Biochemist: The target is a bacterial class I glutamine amidotransferase: MNPAPFLILETGRPVPSLRRYGRFPHWIRVAAGLEEHETVVVDVEHGGALPDPHGFAGVLVTGSAAFVTDHAEWSERSAAWLRQTAHDDLPVFGICYGHQLLAHALGGEVAYNPAGRESGTIELELQPQAAQDPLFQGLPQHFAAHATHLQTVLRAPDGAEVLARSPLDGCHAFRWGRQAWGVQFHPEFATHHMRGYVRARADCIGRHGGCARSIERAVSAAPLARQLLRRFVRQARLSSAQPVAKQG

The starting nanobody, numbered sequentially, is: QVQLVESGGGLVQTGGSLRLSCAASGRTFSRYDMGWFRQAPGKEREFVSSIKKDGGITFYANSVKGRFTISRDNAKNTVYLQMNSLKAEDTAVYYCAAVEFGSDFYDSPEEYDYWGQGTQVTVSS

Here is the predicted structure of the unmutated complex.
């Protein structure tokens, strides 16, 4: 019997200059070690219908240039769906916009980051509770991640465990329940994706007091952050197999 | 649909001040992110300032930061641009723009759906 596929909710597209490298679902598959036939993509921004989540091994939610705080109809529909999916204890992994949308769905607070825009390869600090987390256990207390965002999760949902922070963002990762994760950083980005985002956002970075050339030069590999996608896939498959593994 | 009409432009001396207004017709003004752009002769239209629909978040081009202030009055369906310490370089046609669902590209003209006809600002020495 074939394992259930992963559902990818596509909430946006990369900056135009990077679209020659594919879309976010492709970048997620490469980083996560998933083949195209192992995933189903739904473009929720452009009218894609949200399926019954119980047929999937897990759900990944992409980033977007959109803002959760705008409450677009497709975004609020997706939030309601994610809330139910997380409450049903299905594995969820939200990235950047998807992290914020998941937090919003579960009663957290999303806003423009009072500390300003975070861009580039940044250092994450794990919180003590990460030592017991299925995805974050065994990672060093400090490691690199790629980030590009203007909004933040100001307050994680009630009952969530905050797993990581950066100097500019106090909720860089959280878990709600057993297996609903959000990460503000981009584990699906390779270094050329991060450099491309810095170039595409150079004027905005300058407006927020940063130096885009310095940030671009400092971009480096973030293999431990990238590994989290493979860990999620493995964890979701193990979780899915336990309920139905007796017939294997 | 929303229609945008700018006013308040004119001739002013270097160091002077002007206040631009952009009146929106329509019942849905409060749903719109608003922006100001300007275009000098022979140049591309450039970003000046923007304000989110909730009114609490504003953005400014570096060239105007500290001198210009954007604000909005949803009760009057109007967005304002207070321009202080004007310089010759501020001479341009100023355009008001609107979009219902903005993005991280708030400084790109392509992200706005509705535009006013513009108002001329001329700064002389």
């Amino acid at each position: 019997m074939n394992p259930a596929p992963f559902l990818i909710l596509e909430t946006g597209r990369p900056v135009p200059s990077l679209r020659r490298y594919g879309r976010f679902p492709h970048w997620i598959r490469v980083a996560a070690g998933l083949e195209e036939h192992e995933t189903v993509v739904v473009d929720v921004e452009h009218g894609g219908a949200l399926p019954d989540p119980h047929g999937f091994a897990g759900v990944l939610v992409t980033g977007s240039a959109a803002f959760v705080t705008d409450h677009a109809e497709w975004s609020e529909r997706s939030a309601a769906w994610l809330r139910q999916t997380a409450h049903d204890d299905l594995p969820v992994f939200g990235i950047c916009y998807g992290h914020q949308l998941l937090a919003h769905a579960l009663g957290g607070e999303v806003a423009y980051n009072p500390a300003g825009r975070e861009s580039g390869t940044i250092e994450l600090e794990l919180q003590p509770q990460a030592a017991q987390d299925p995805l974050f256990q065994g990672l060093p207390q400090h490691f690199a991640a790629h980030a590009t965002h203007l909004q933040t999760v100001l307050r994680a949902p009630d009952g969530a465990e905050v797993l990581a922070r950066s100097p500019l963002d106090g909720c860089h990762a959280f878990r709600w329940g057993r297996q609903a994760w959000g990460v503000q950083f981009h584990p699906e980005f390779a270094t050329h994706h991060m450099r491309g985002y810095v170039r595409a956002r150079a004027d905005c970075i300058g407006r927020h007091g940063g130096c885009a050339r310095s940030i671009e030069r400092a971009v480096s590999a973030a293999p431990l952050a990238r590994q989290l996608l493979r860990r999620f896939v493995r964890q979701a498959r193990l979780s899915s197999a336990q309920p139905v593994a007796k017939q294997g | 649909q929303v229609q945008l009409v700018e006013s308040g432009g004119g001739l002013v001396q270097t160091g002077g001040s002007l206040r631009l207004s952009c009146a929106a017709s329509g019942r849905t003004f409060s749903r719109y992110d608003m922006g100001w752009f300007r275009q000098a002769p022979g140049k591309e239209r450039e970003f000046v300032s923007s304000i989110k629909k909730d009114g609490g978040i504003t953005f400014y081009a570096n060239s105007v930061k500290g001198r210009f202030t954007i604000s909005r009055d949803n009760a009057k369906n109007t967005v304002y641009l207070q321009m202080n310490s004007l310089k010759a370089e501020d001479t341009a046609v100023y355009y008001c723009a609107a979009v219902e669902f903005g993005s991280d590209f708030y400084d790109s003209p392509e992200e706005y759906d509705y535009w006013g006809q513009g108002t001329q600002v001329t700064v002389s020495s």

Structural biologist: Every structure and outcome here is a computed prediction, not a laboratory measurement.

Biochemist: The first round is F59Y. The binder's Phe59, in CDR2, packs against target Tyr112, Leu150 and His208. Does the variant show enhanced predicted affinity over the starting baseline?

Structural biologist: No, greatly diminished, with no reliable binding pose. The added hydroxyl may be hard to accommodate against nonpolar Leu150.

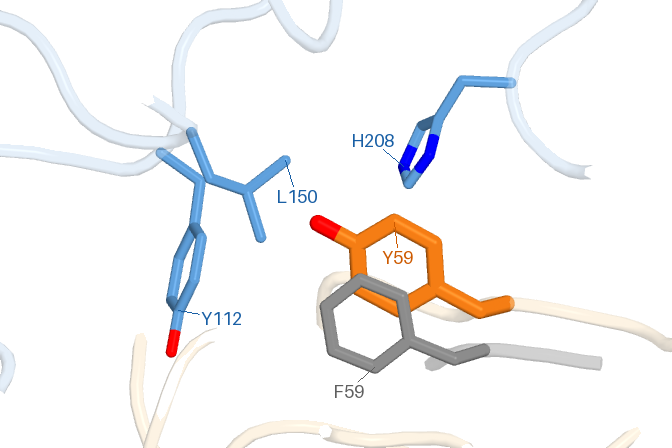
F59Y beside target Tyr112, Leu150 and His208, with the old side chain gray, the new one orange and the target blue. Throughout, dashed lines are the polar contacts of just the one model drawn; the text follows the consensus of the predictions, so the two can differ.

Biochemist: In CDR3, Asp104 forms salt bridges with target Arg117 and Arg201, and both packs against and shares a backbone hydrogen bond with Ala65. Does D104N improve predicted recognition?

Structural biologist: No, it worsens sharply, and the pose becomes uncertain. Asparagine is similar in shape but neutral, suggesting that the arginines need a negative partner.

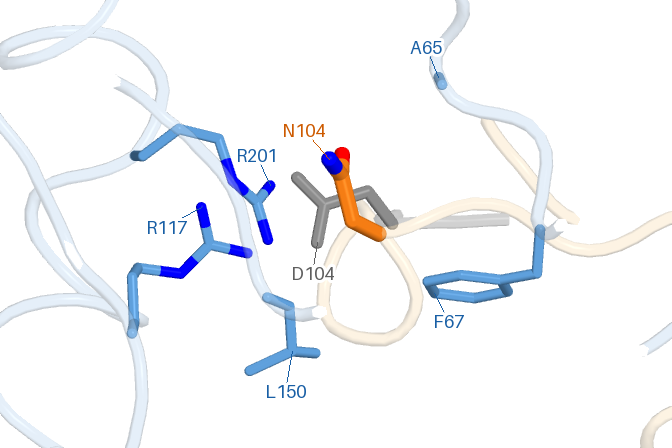
D104N with target Ala65, Arg117 and Arg201.

Biochemist: Gly102, in CDR3, only grazes target Phe67 and Asp70. Is G102K predicted to be the better binder?

Structural biologist: No, far worse, with no dependable pose. Lysine might seem to suit Asp70, and the contacts don't explain the failure.

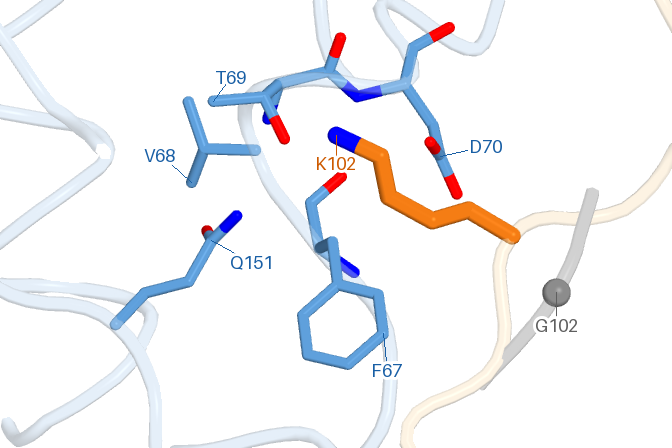
G102K overlaid on the baseline pose, near target Phe67 and Asp70.

Biochemist: Next is K52Y+F59R+D104Y. Lys52, in CDR2, pairs with target Asp70 and both hydrogen-bonds to and packs on Tyr112. Phe59 and Asp104 have the contacts already described. What is the predicted consequence?

Structural biologist: Greatly reduced binding, without a credible pose. Two charges that form salt bridges and an aromatic ring disappear together, so no single replacement takes the blame.

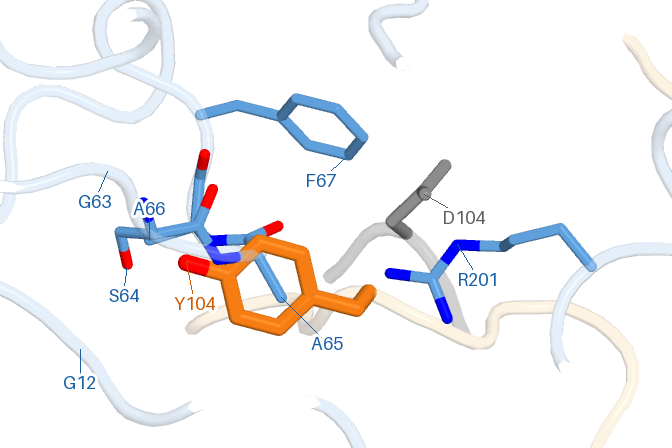
D104Y overlaid on the baseline pose, near target Ala65, Phe67 and Arg201.

Biochemist: Phe101, in CDR3, rests on target Ala72. Is F101P predicted to be favourable or unfavourable?

Structural biologist: Strongly unfavourable, and the binder cannot be placed with confidence. Proline removes the aromatic surface and may also distort the loop.

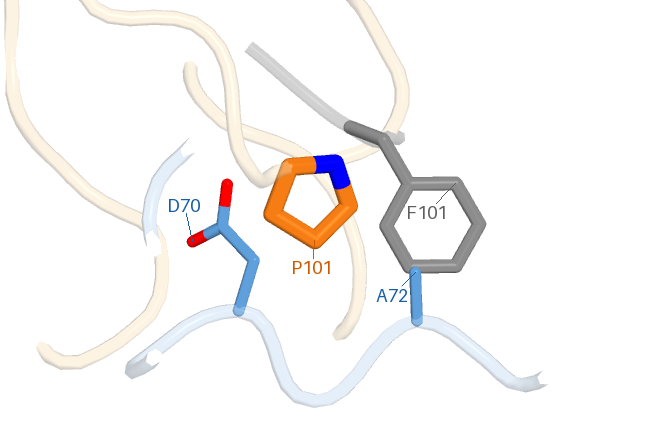
F101P overlaid on the baseline pose, near target Asp70 and Ala72.

Biochemist: Tyr106, in CDR3, packs against target Cys204. Is Y106F expected to gain affinity?

Structural biologist: Yes, predicted affinity improves, and this becomes the baseline. Phe106 only brushes target Arg117, Leu150 and Cys204, while the binder loses Lys53's salt bridge to Asp70 and Asp107's packing on Arg207. Shedding the hydroxyl may suit a partly nonpolar site, but the contacts don't show why.

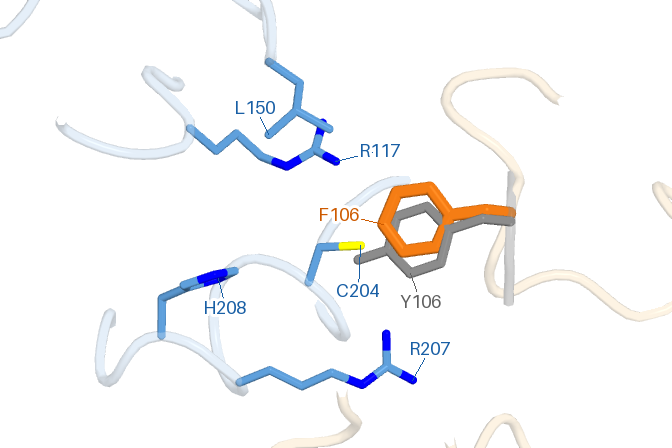
Y106F with target Arg117, Leu150 and Cys204.

Biochemist: F101L replaces the ring lying on target Ala72. Is modelled affinity enhanced over the baseline?

Structural biologist: No, diminished. Leu101 still packs on Ala72, and the binder's Lys53 regains its salt bridge. However, its Asp107 approaches the like-charged target Asp203, and its Asn62 leaves Arg207. Leucine may be an incomplete substitute for a flat ring.

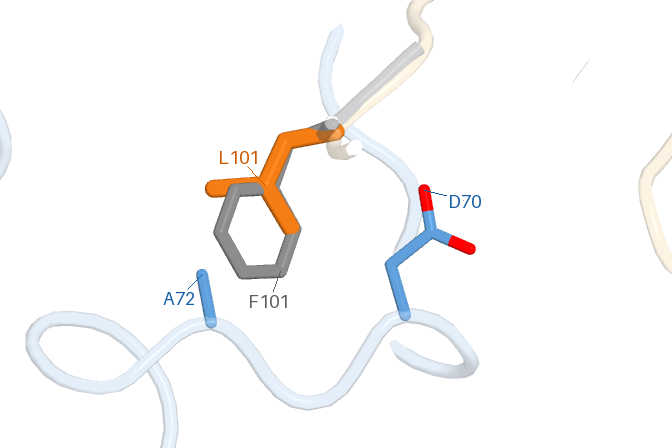
F101L with target Asp70 and Ala72.

Biochemist: In the baseline, Lys53 of CDR2 makes only marginal contact with target Asp70. Does K53I improve predicted recognition?

Structural biologist: Yes, it improves, and the replacement is kept. Ile53 has no stable target contact. Elsewhere, binder Tyr60 gains a backbone hydrogen bond to Arg207 and Phe106 settles against Cys204, while Phe105 loses its packing on Arg201. The benefit is probably indirect.

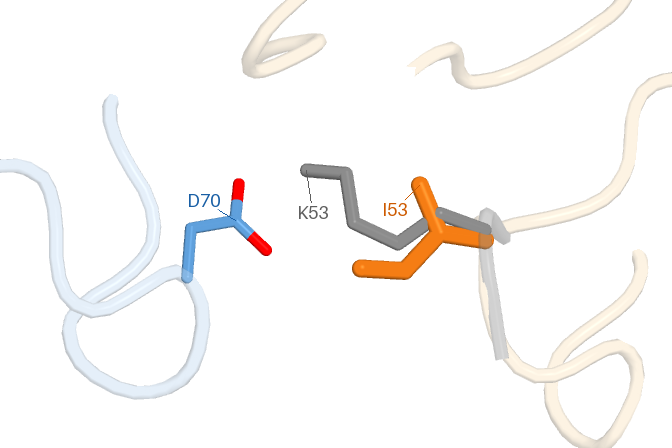
K53I with target Asp70.

Biochemist: The binder's Phe59 now packs on target Leu150. Is F59R predicted to be the better binder?

Structural biologist: No, far worse, with no trustworthy pose. A charged group is probably a poor partner for leucine, and target Arg207 is nearby.

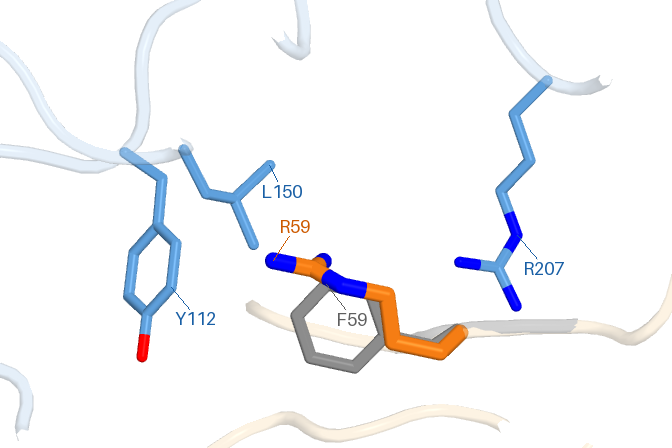
F59R overlaid on the baseline pose, near target Tyr112, Leu150 and Arg207.

Biochemist: And F59Y on this baseline, at that same contact with target Leu150? What is the predicted consequence?

Structural biologist: Greatly reduced binding again, and no settled pose. With tyrosine failing in both backgrounds, and arginine too, the site seems to want a wholly nonpolar side chain.

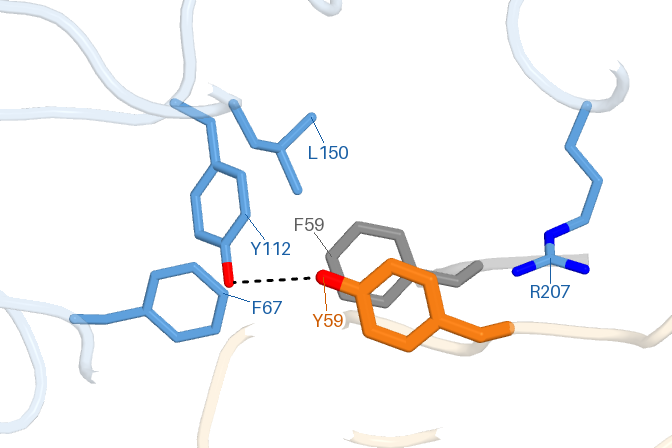
F59Y with target Phe67, Tyr112, Leu150 and Arg207.

Biochemist: Ile57, in CDR2, lies against target Tyr112. Is I57K predicted to be favourable or unfavourable?

Structural biologist: Strongly unfavourable, leaving the pose unresolved. Flexible, charged lysine probably covers the ring less well than branched, hydrophobic isoleucine.

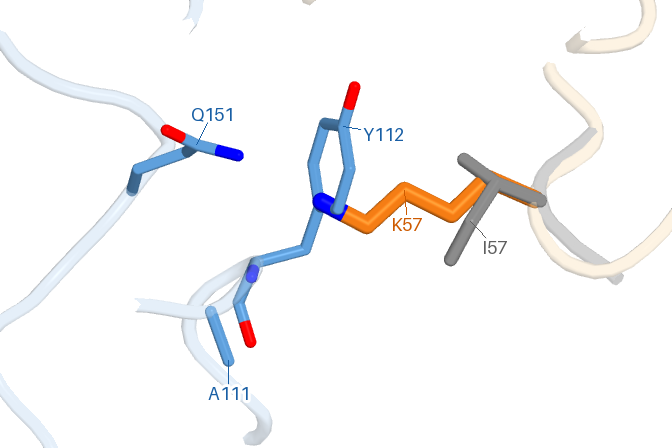
I57K overlaid on the baseline pose, near target Ala111, Tyr112 and Gln151.

Biochemist: Now T58K+G102M+S108D. Thr58 in CDR2 and Ser108 in CDR3 have no lasting target contacts, and Gly102 skims target Phe67 and Asp70. Is a gain in affinity expected?

Structural biologist: Yes, predicted affinity improves, and all three join the baseline. Lys58 has no stable contact, Met102 skims the same pair, and Asp108 grazes target Pro16. The binder's framework Asn62 gains a hydrogen bond to the Asp203 backbone, while Tyr60 loses its bond to Arg207. No replacement can be credited alone, though methionine's acceptance suggests that length was not lysine's only problem at 102.

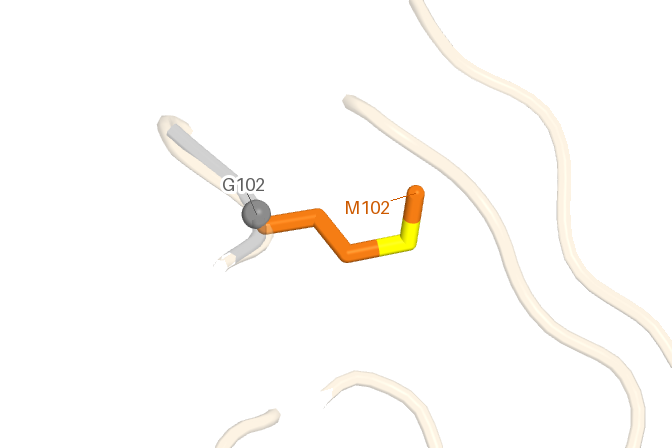
Close-up of G102M, with no target residue near enough to draw.

Biochemist: The binder's Phe101 now packs on both target Asp70 and Ala72. Does F101S enhance predicted affinity?

Structural biologist: No, it is greatly diminished. Ser101 keeps no steady contact, probably being too small to reach that surface. A new hydrogen bond from binder Lys65 to the Arg207 backbone does not compensate.

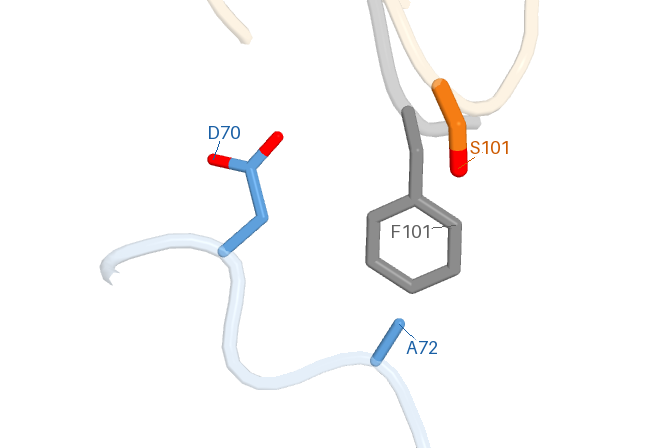
F101S with target Asp70 and Ala72.

Biochemist: Ser103, in CDR3, sits against target Ala65. Does S103V improve predicted recognition?

Structural biologist: No, it worsens sharply, with no convincing pose. Branched valine may crowd the spot where neighbouring binder Asp104 meets the target backbone.

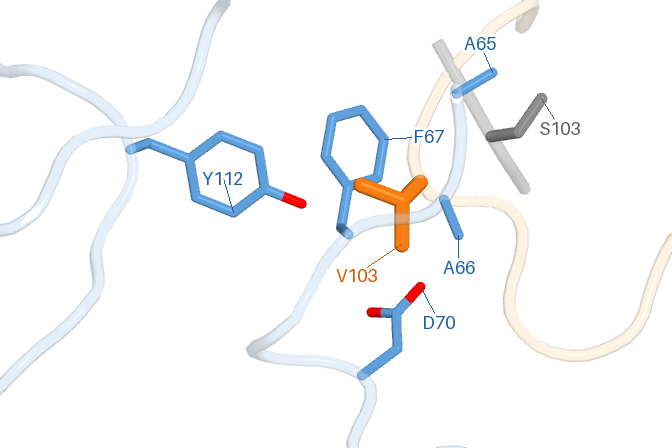
S103V overlaid on the baseline pose, near target Ala65, Ala66 and Phe67.

Biochemist: F101V also changes the side chain covering target Asp70 and Ala72. Is it predicted to be the better binder?

Structural biologist: No, worse. Val101 just brushes Asp70 and misses Ala72. Binder Asn62 adds hydrogen bonds to the Ala202 and Asp203 backbone, and binder Asp33 no longer sits close to like-charged Asp70, but the lost packing apparently matters more.

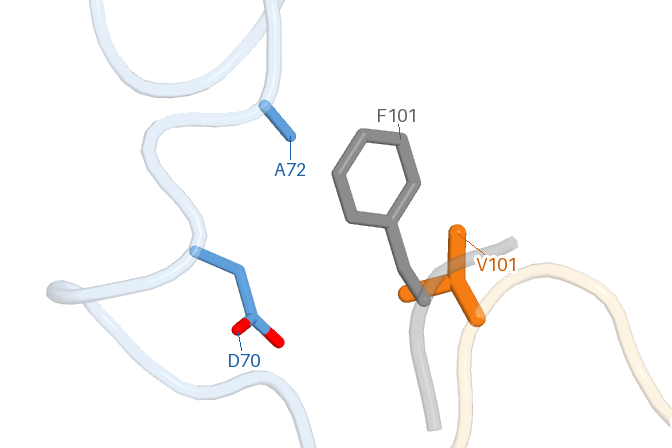
F101V with target Asp70 and Ala72.

Biochemist: Take F101K+S103L+D107Y, all in CDR3. Phe101 covers target Asp70 and Ala72, Ser103 touches Ala65, and Asp107 forms a salt bridge with Arg201. What is the predicted consequence?

Structural biologist: Greatly reduced binding. Lys101 has no stable contact, although Leu103 packs on target Ala65 and Ala66, and Tyr107 packs on Ala200, Arg201 and Cys204 and hydrogen-bonds to Arg201. Binder Asp104 gains a salt bridge to Arg201 and Phe105 reaches Pro16, while Asn62 loses its bond to Asp203. Losing Phe101 could account for the decline, but the replacements cannot be separated.

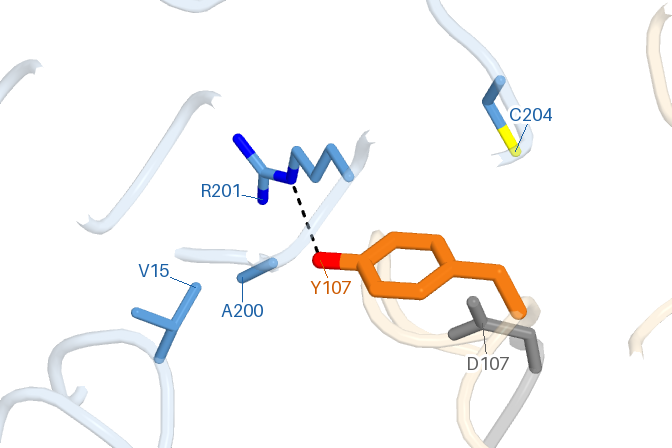
D107Y with target Val15, Ala200, Arg201 and Cys204.

Biochemist: Which design is best overall?

Structural biologist: The one carrying K53I+T58K+G102M+Y106F+S108D, predicted to bind far better than the start, with a confidently modelled interface: QVQLVESGGGLVQTGGSLRLSCAASGRTFSRYDMGWFRQAPGKEREFVSSIKIDGGIKFYANSVKGRFTISRDNAKNTVYLQMNSLKAEDTAVYYCAAVEFMSDFFDDPEEYDYWGQGTQVTVSS

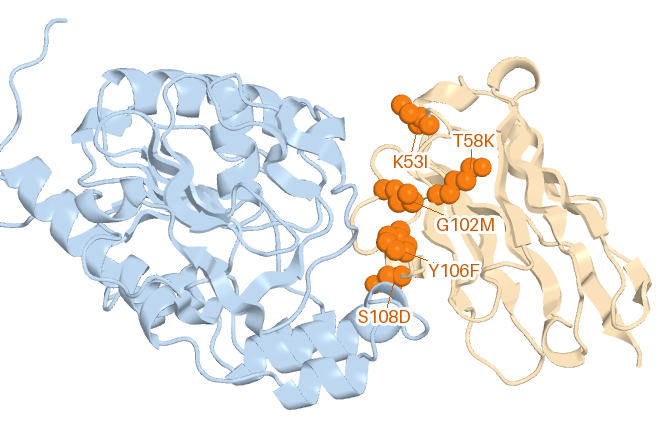
The final complex, with the target pale blue, the binder pale orange and the changed side chains as orange spheres.

Biochemist: What does this target want from a binder?

Structural biologist: The predictions favor a CDR3 combining aromatic packing with acidic side chains. Phe101 covers target Asp70 and Ala72, Phe105 lies on Pro14, Val15 and Ala65, and Phe106 meets Cys204. Small Ser103 fits against Ala65. Asp104 bonds to that residue's backbone and pairs with Arg117, while Asp107 pairs with Arg201.

In CDR2, they favor nonpolar Ile57 on target Tyr112 and Phe59 on Leu150. Lys52 pairs with Asp70, though it is never varied alone. The gains come from peripheral positions, with these central residues retained.

The predictions argue against polar or charged groups at binder position 59, lysine at 57 or 102, valine at 103, neutralising Asp104, and giving up the ring at 101.